# Nanobody substitutions against Sphingobacterium FlgJ

Target, the flagellum-specific peptidoglycan hydrolase FlgJ: MNFKTLKNYVAVLILIVSSYATASAQSNQFYIDKYSPVAQEMMQEHGVPASVILAIAMHESAHGNSKIAKNLNNHFGIKGKNNSKVINSAYKGYKSVLDSYNDFISLVKRKKTTTPLFEENRGQNYKAWVGALAKAGYSRTKDWSAKVIKTIEMYDLDSFDKNPTTISRKLTASK

Starting nanobody (the binder, numbered sequentially rather than by an antibody scheme): QVQLQESGGGLVQPGGSLRLSCAASGTFASLDAAGWYRQAPGKERELVASILEEDYTLYAESVEGRFTISRDNVKNTLYLQMNSLKPEDTAMYYCRDPDSGSWGQGTQVTVSS

Computed backbone of the complex, before any changes:
């Protein structure tokens, strides 16, 4: 019966598509699990929403898998000097991934478009923060802000801005 | 494939101490980044403590000052020293390796009033 055979092909295609979506979601979730505590601590200390930190890091580093992430410890696509002998790149090199997170915070603090947000929107209103960075020219890609916001919404990253059960509110000494 | 095995849970009185261990094994096993999570009955699994590169450590507010995360890279073992235990610390405790996505099977901690 030809209809039964066609249904089997459609069912297999649906399963294959669902499996790809599930695997991609799990890969992004591994990045989130690893770095959400850092993003939350930095939000508490500096005011940039954890959702914004995570989404930009995930976008700019392909969840830590891009060449600049692997070779330069650069998760934010920040340009600058590097001493890499593996890649020829205009991107900044760091001793650790956490150094790139700290440098991202410093970059955000230097932008005039974000200054009011540090005063009035600490740890909240992620659309305003992403918009301010786009206005400051963080990326030359026209749809950058829409992609970053879509990442926040797709993975519910703004829950890290609000939910105290997943947030450390107090710093412990880092060694 | 990384495999994680927790141990060291048990029954303890309020104010007592326990030390949890998580042994990592398998091909390319390491705990360069790792964390302890817990889940009480009827609640969501929550982060307790995390350790990243260069021994950067983070703690949930509810355990800060009472719990200490550490690791031994020679033994590929993650530790959680739990002091001044409270009944609200009663939960199943899991270790996680976010680089592999692995979870341990968990170890029960019960703090009886």
């Amino acid at each position: 019966m030809n209809f039964k055979t066609l249904k089997n092909y459609v069912a297999v295609l649906i399963l294959i598509v669902s499996s790809y979506a599930t695997a991609s979601a799990q890969s992004n979730q591994f990045y989130i699990d690893k770095y959400s505590p850092v993003a939350q601590e930095m939000m508490q200390e500096h005011g940039v929403p954890a959702s914004v930190i995570l989404a930009i890091a995930m976008h700019e580093s392909a969840h830590g898998n891009s060449k600049i992430a692997k070779n330069l410890n650069n998760h934010f696509g920040i340009k600058g000097k590097n001493n890499s002998k593996v890649i020829n790149s205009a991107y900044k090199g760091y001793k650790s991934v956490l150094d790139s997170y700290n440098d991202f915070i410093s970059l955000v603090k230097r932008k005039k478009t974000t200054t009011p947000l540090f005063e009035e929107n600490r740890g909240q209103n992620y659309k305003a923060w992403v918009g301010a960075l786009a206005k400051a020219g963080y990326s030359r890609t026209k749809d950058w802000s829409a992609k970053v916001i879509k990442t926040i919404e797709m993975y519910d990253l703004d829950s890290f801005d609000k939910n105290p059960t997943t947030i450390s509110r107090k710093l412990t000494a880092s060694k | 494939q990384v495999q994680l095995q927790e141990s060291g849970g048990g029954l303890v009185q309020p104010g007592g101490s326990l030390r949890l261990s998580c042994a990592a094994s398998g091909t390319f096993a390491s705990l360069d980044a790792a964390g302890w999570y817990r889940q009480a009955p009827g609640k969501e699994r929550e982060l307790v403590a995390s350790i990243l590169e260069e021994d950067y450590t983070l703690y949930a507010e509810s355990v800060e000052g009472r719990f200490t995360i550490s690791r031994d890279n020679v033994k590929n073992t993650l530790y959680l020293q739990m002091n001044s235990l409270k009944p609200e610390d009663t939960a199943m405790y899991y270790c996680r390796d976010p680089d592999s996505g692995s979870w341990g099977q968990g170890t029960q901690v019960t703090v009886s009033s």

All structures and binding outcomes here were computed, and none was measured in an experiment.

## Asp55 to Tyr, Tyr56 to His and Ser100 to Asp

In the binder's CDR2, Asp55 grazed target Ser174 and Lys175, while Tyr56 hydrogen-bonded to target Glu41 and rested on target Leu98. Ser100, in CDR3, brushed target Phe30. The predicted effect of replacing all three was unfavorable, so the starting design remained the template, the best design so far.

The candidate could not be placed reliably. Histidine may have been too short for the contacts of Tyr56, but the substitutions could not be judged separately.

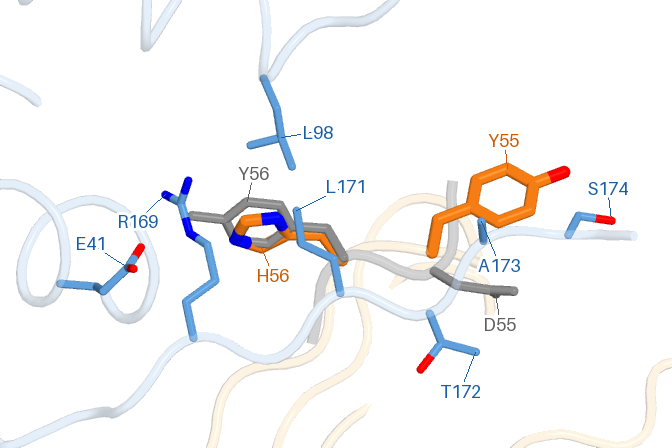
Tyr56 to His and Asp55 to Tyr near target Glu41, Leu98 and Ser174, with old side chains gray, new ones orange and target residues blue. Here and below, any dashes link polar atoms that lie close in one sampled model; the description keeps to bonds found in a majority of the models.

## Asp55 to Pro

Binder Asp55 made only glancing contact with target Ser174 and Lys175. Computationally, the proline candidate bound far less favorably than the template and was dropped.

No dependable pose emerged. With so little contact to lose, the likelier cause was proline's ring restricting the CDR2 backbone.

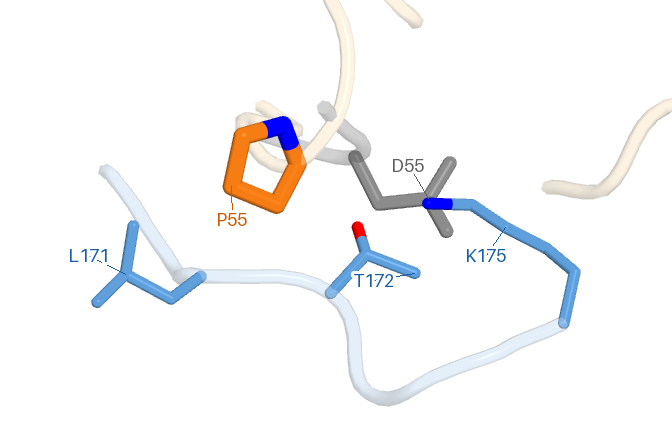
Asp55 to Pro, with target Leu171, Thr172 and Lys175.

## Tyr59 to Trp

Binder Tyr59, at the end of CDR2, lightly touched target Lys170 and Thr172. Predicted binding improved with tryptophan, and this candidate became the template.

Trp59 lay against target Ser174. Binder Leu52 also gained contact with target Lys34, and binder Glu53 formed hydrogen bonds to target Ser96 and the Val97 backbone. The larger ring may have helped seat the whole loop.

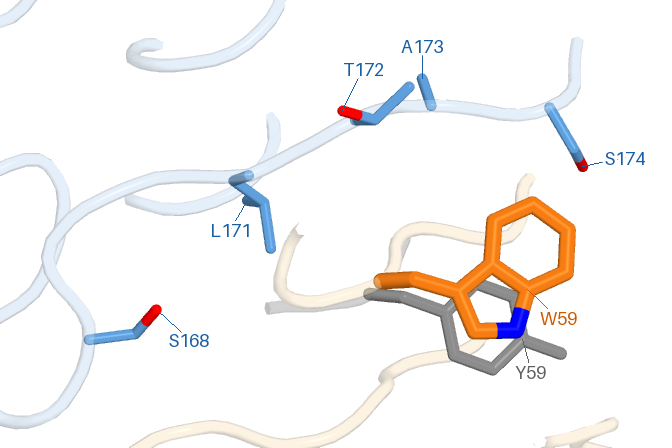
Tyr59 to Trp, with target Thr172, Ala173 and Ser174.

## Gly101 to Ala

Gly101, in the binder's CDR3, skimmed target Phe30. Judged against the template, alanine conferred diminished predicted binding and was not kept.

The binder's placement became uncertain. The slight original contact did not explain this, though the loop may need the backbone freedom of glycine.

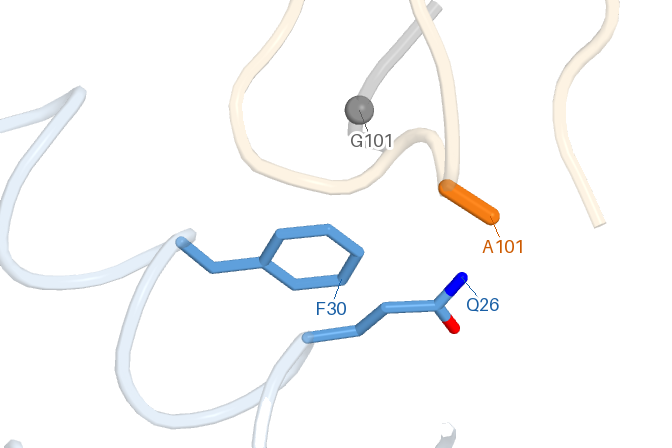
Gly101 to Ala, with target Gln26 and Phe30.

## Ala33 to Ser, Ser100 to Met and Gly101 to Thr

Binder Ala33, in CDR1, sat against target Lys34, while Ser100 and Gly101 lay at the edge of target Phe30. Together, these substitutions were expected to weaken the complex greatly, and the template stood.

No reliable arrangement was found. Losing Gly101 may again have contributed, as may a polar hydroxyl at position 33, but neither was isolated here.

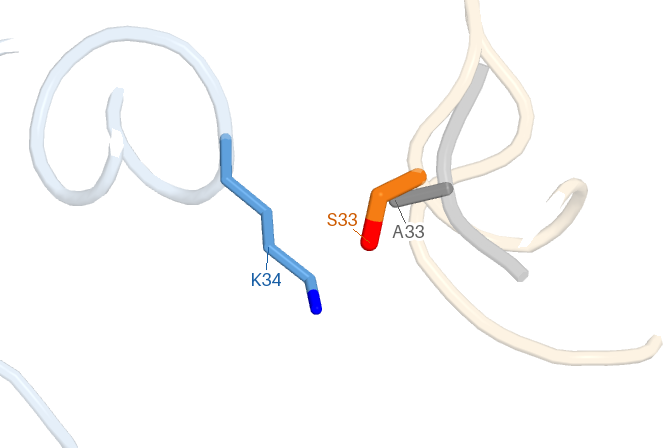
Ala33 to Ser beside target Lys34, with the candidate laid onto the template's pose.

## Leu52 to Asp

Leu52, in the binder's CDR2, nestled against target Lys34, Tyr35 and Val38. The predicted effect of aspartate was strongly unfavorable, and leucine stayed.

The candidate had no trustworthy pose. A short, charged side chain probably could not cover this largely nonpolar patch, and burying a carboxylate costs it its surrounding water.

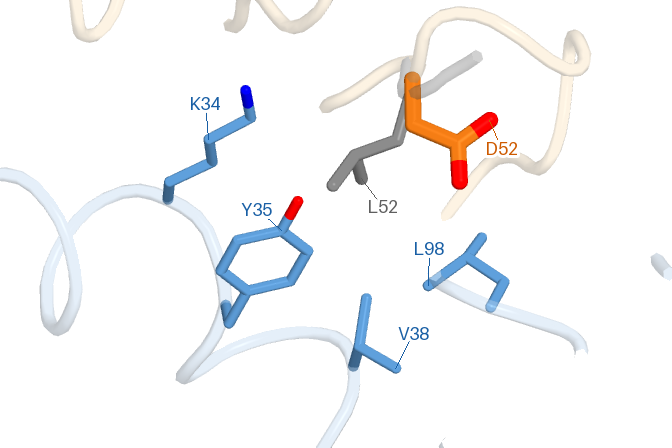
Leu52 to Asp, laid onto the template's pose, with target Lys34, Tyr35, Val38 and Leu98.

## Tyr56 to Phe

Binder Tyr56 contacted target Val38, Leu98 and Lys175 and hydrogen-bonded to target Glu41. Computationally, the phenylalanine candidate bound less favorably than the template and was set aside.

Phe56 still met target Val38 and Leu98 and reached Arg169, while binder Leu52 traded target Val38 for Leu98. Without a hydroxyl, the ring could not bond to Glu41, which likely accounted for the loss.

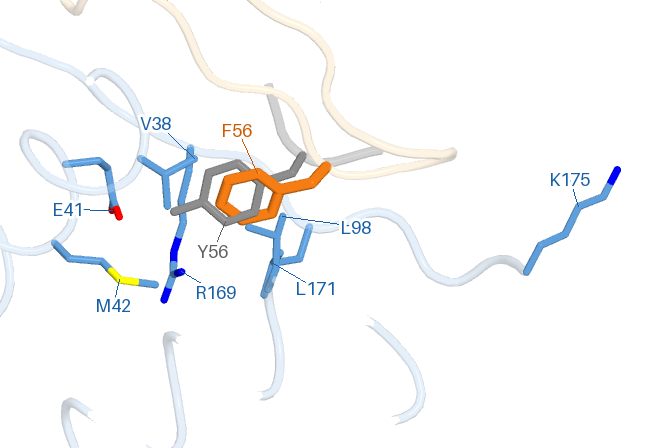
Tyr56 to Phe, with target Val38, Glu41, Leu98 and Arg169.

## Leu58 to Ala

Binder Leu58, in CDR2, bridged target Pro37, Val38 and Glu41 on a helix and target Leu171 and Ala173 near the C-terminus. Predicted binding was severely impaired with alanine, which was not carried forward.

The complex could not be modelled with confidence. A methyl group presumably left much of the space between these surfaces empty.

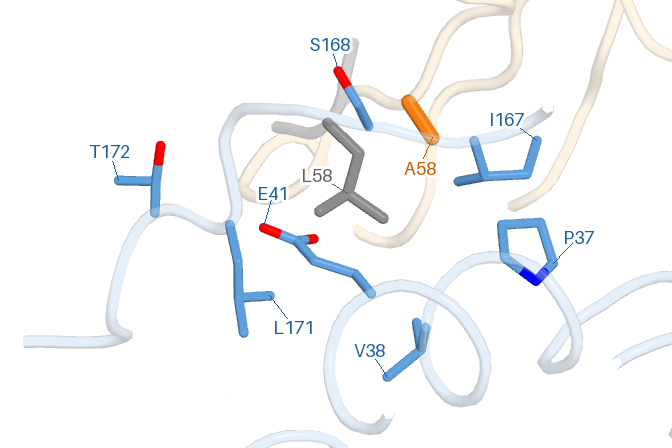
Leu58 to Ala, with target Pro37, Val38, Glu41 and Leu171.

## Leu52 to Tyr

Binder Leu52 still covered target Lys34, Tyr35 and Val38. Judged against the template, tyrosine conferred greatly improved predicted binding, and the candidate became the new template.

Tyr52 kept the contacts with target Tyr35 and Val38, extended to Leu98 and hydrogen-bonded to the Lys34 backbone. Broad ring packing combined with a polar anchor apparently outweighed the loss of binder Glu53's hydrogen bonds to target Ser96, Val97 and Leu98.

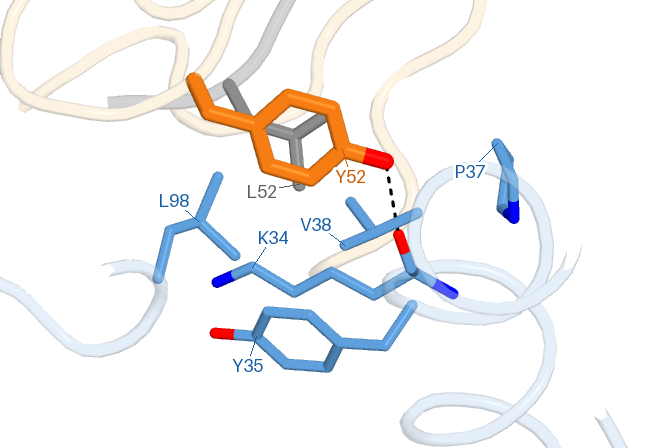
Leu52 to Tyr, with target Lys34, Tyr35, Val38 and Leu98.

## Tyr52 to Phe, Arg96 to Ile and Gly101 to Asn

Binder Tyr52 bonded to the target's Lys34 backbone, Arg96 in CDR3 formed a salt bridge with target Asp33, and Gly101 grazed target Phe30. This combination was expected to weaken the complex greatly and was discarded.

Phe52 retained the ring contacts without the hydrogen bond, Ile96 made no lasting contact, and Asn101 leaned on Phe30. The binder shifted, with its framework Tyr37 and Arg45 engaging target Asp33, and binder Thr57 lost its backbone hydrogen bond to target Ser174. Removing the polar anchors was a plausible cause, but no single substitution could be blamed.

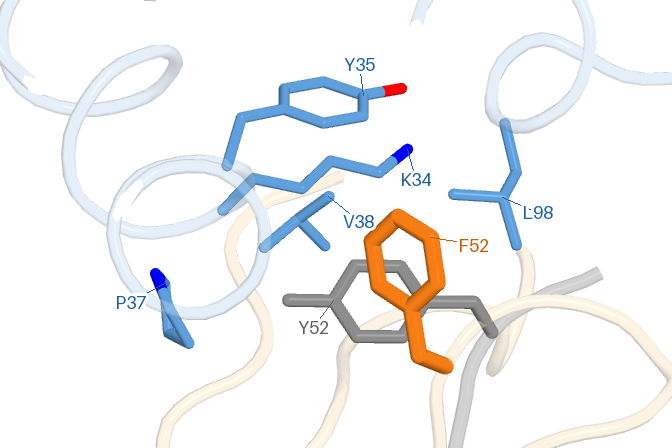
Tyr52 to Phe, with target Lys34, Tyr35, Val38 and Leu98.

## Leu58 to Tyr

In this template, binder Leu58 touched target Pro37, Val38, Glu41 and Ala173. The predicted effect of tyrosine was unfavorable, so leucine was retained.

Tyr58 kept target Val38 and Glu41 but exchanged Pro37 and Ala173 for Leu98, Ile167 and Arg169. The pose moved, and binder Thr57 paired with the backbone of target Lys170 instead of Ser174. Taken with the alanine result, this suggested a space best suited to a medium-sized side chain.

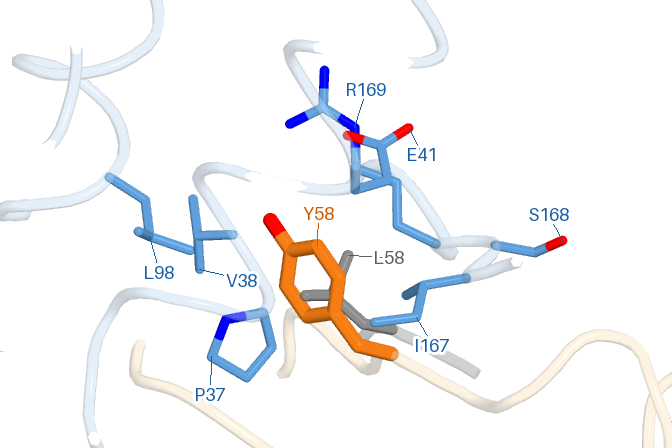
Leu58 to Tyr, with target Pro37, Val38, Glu41, Ile167 and Arg169.

## Glu54 to Asp

Glu54, in the binder's CDR2, lay along target Lys95 and formed a salt bridge with it. Computationally, the aspartate candidate bound far less favorably than the template and was dropped.

In an altered pose, Asp54 touched target Lys175 instead, and binder Asp32 lost its salt bridge to target Lys34. The charge was unchanged, so the shorter reach was the likely problem.

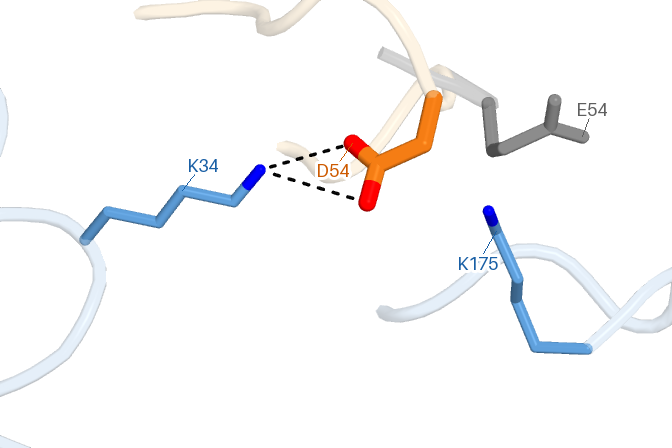
Glu54 to Asp near target Lys34 and Lys175, with the old binder laid onto the new pose.

## Gly101 to Trp

Binder Gly101 had only marginal contact with target Phe30. Predicted binding was impaired with tryptophan, and glycine stayed.

Trp101 did rest on Phe30, but the binder moved. Its Tyr56 left target Ala173 for Arg169 and Leu171, and its Thr57 lost the bond to target Ser174. Since alanine also fared worse, the position probably favored glycine's flexibility or small size over added contact.

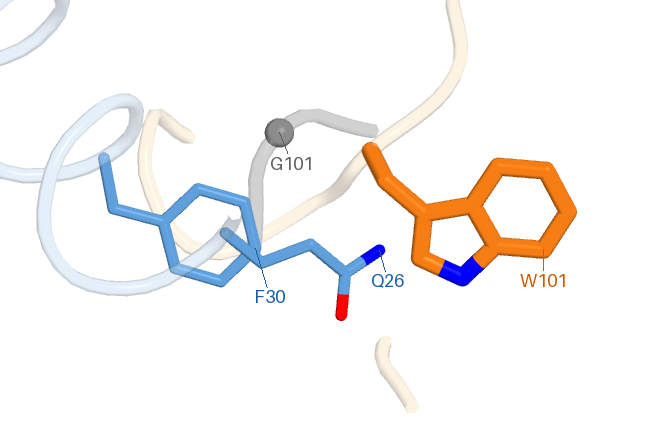
Gly101 to Trp near target Gln26 and Phe30, with the old binder laid onto the new pose.

## Tyr52 to His

Binder Tyr52 spanned target Tyr35, Val38 and Leu98 and bonded to the Lys34 backbone. Judged against the template, histidine conferred greatly diminished predicted binding and was not adopted.

His52 only brushed target Lys34, Val38 and Leu98, and the pose changed. Binder Glu53 regained bonds to the backbone of target Val97 and Leu98, evidently without compensating. The smaller, more polar ring seemed a poor match for this nonpolar patch.

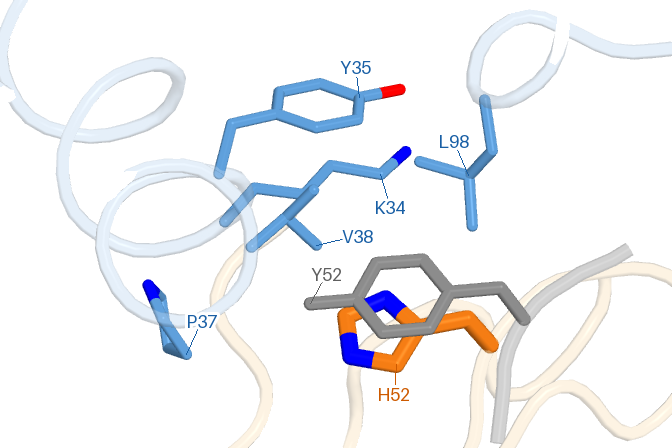
Tyr52 to His, with target Lys34, Tyr35, Val38 and Leu98.

## Glu54 to Arg, Asp55 to Asn and Pro98 to Leu

Binder Glu54 paired with target Lys95, Asp55 grazed target Ser174, and Pro98 in CDR3 rested on target Lys34. These substitutions together were expected to strengthen the complex, and all were kept.

Arg54 formed a salt bridge with target Asp99, Asn55 had no persistent contact, and binder Leu98 stayed against target Lys34. Binder Tyr52 gained packing against target Lys34 but lost Tyr35, binder Arg96 added packing against target Asp33, and binder Asp32 lost its salt bridge. The new charge pair may have helped, but its contribution was not isolated.

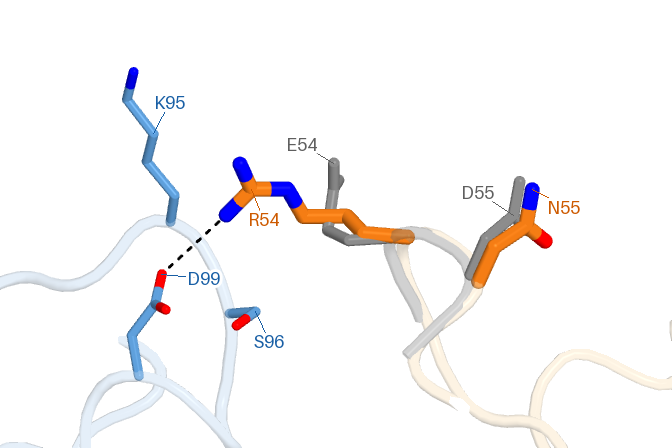
Glu54 to Arg and Asp55 to Asn, with target Lys95, Ser96 and Asp99.

## Final design

The best design carried Tyr52, Arg54, Asn55, Trp59 and Leu98. It was predicted to bind far better than the starting nanobody, with a confidently modelled interface.

Final sequence: QVQLQESGGGLVQPGGSLRLSCAASGTFASLDAAGWYRQAPGKERELVASIYERNYTLWAESVEGRFTISRDNVKNTLYLQMNSLKPEDTAMYYCRDLDSGSWGQGTQVTVSS

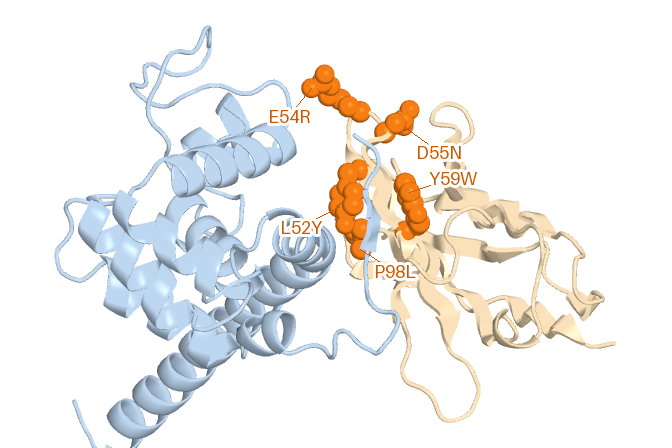
The final complex, with the target pale blue, the binder pale orange and side chains that differ from the start as orange spheres.

## What the predictions favor

The interface centered on the target's helical surface from Asp33 to Glu41, together with nearby Ser96 to Asp99. In the binder's CDR2, the predictions favored tyrosine at 52 to cover target Val38 and Leu98 and bond to the Lys34 backbone, and leucine at 58 against target Pro37, Val38 and Glu41. They also preferred tyrosine to phenylalanine at 56 and tryptophan to tyrosine at 59, although the final model showed neither Tyr56's bond to Glu41 nor a steady Trp59 contact.

Charge pairs surrounded this core: binder Arg96 with target Asp33, binder Asp99 with target Lys34, and binder Arg54 with target Asp99. Position 54 appeared to need a long side chain that could reach an opposite charge. Binder Ala33 and Leu47 added nonpolar contacts with target Lys34 and Pro37, though neither was tested alone.

The predictions argued against small polar or charged residues at binder position 52, aspartate at 54, proline at 55, a much smaller or larger residue at 58, and replacing Gly101 to reach target Phe30.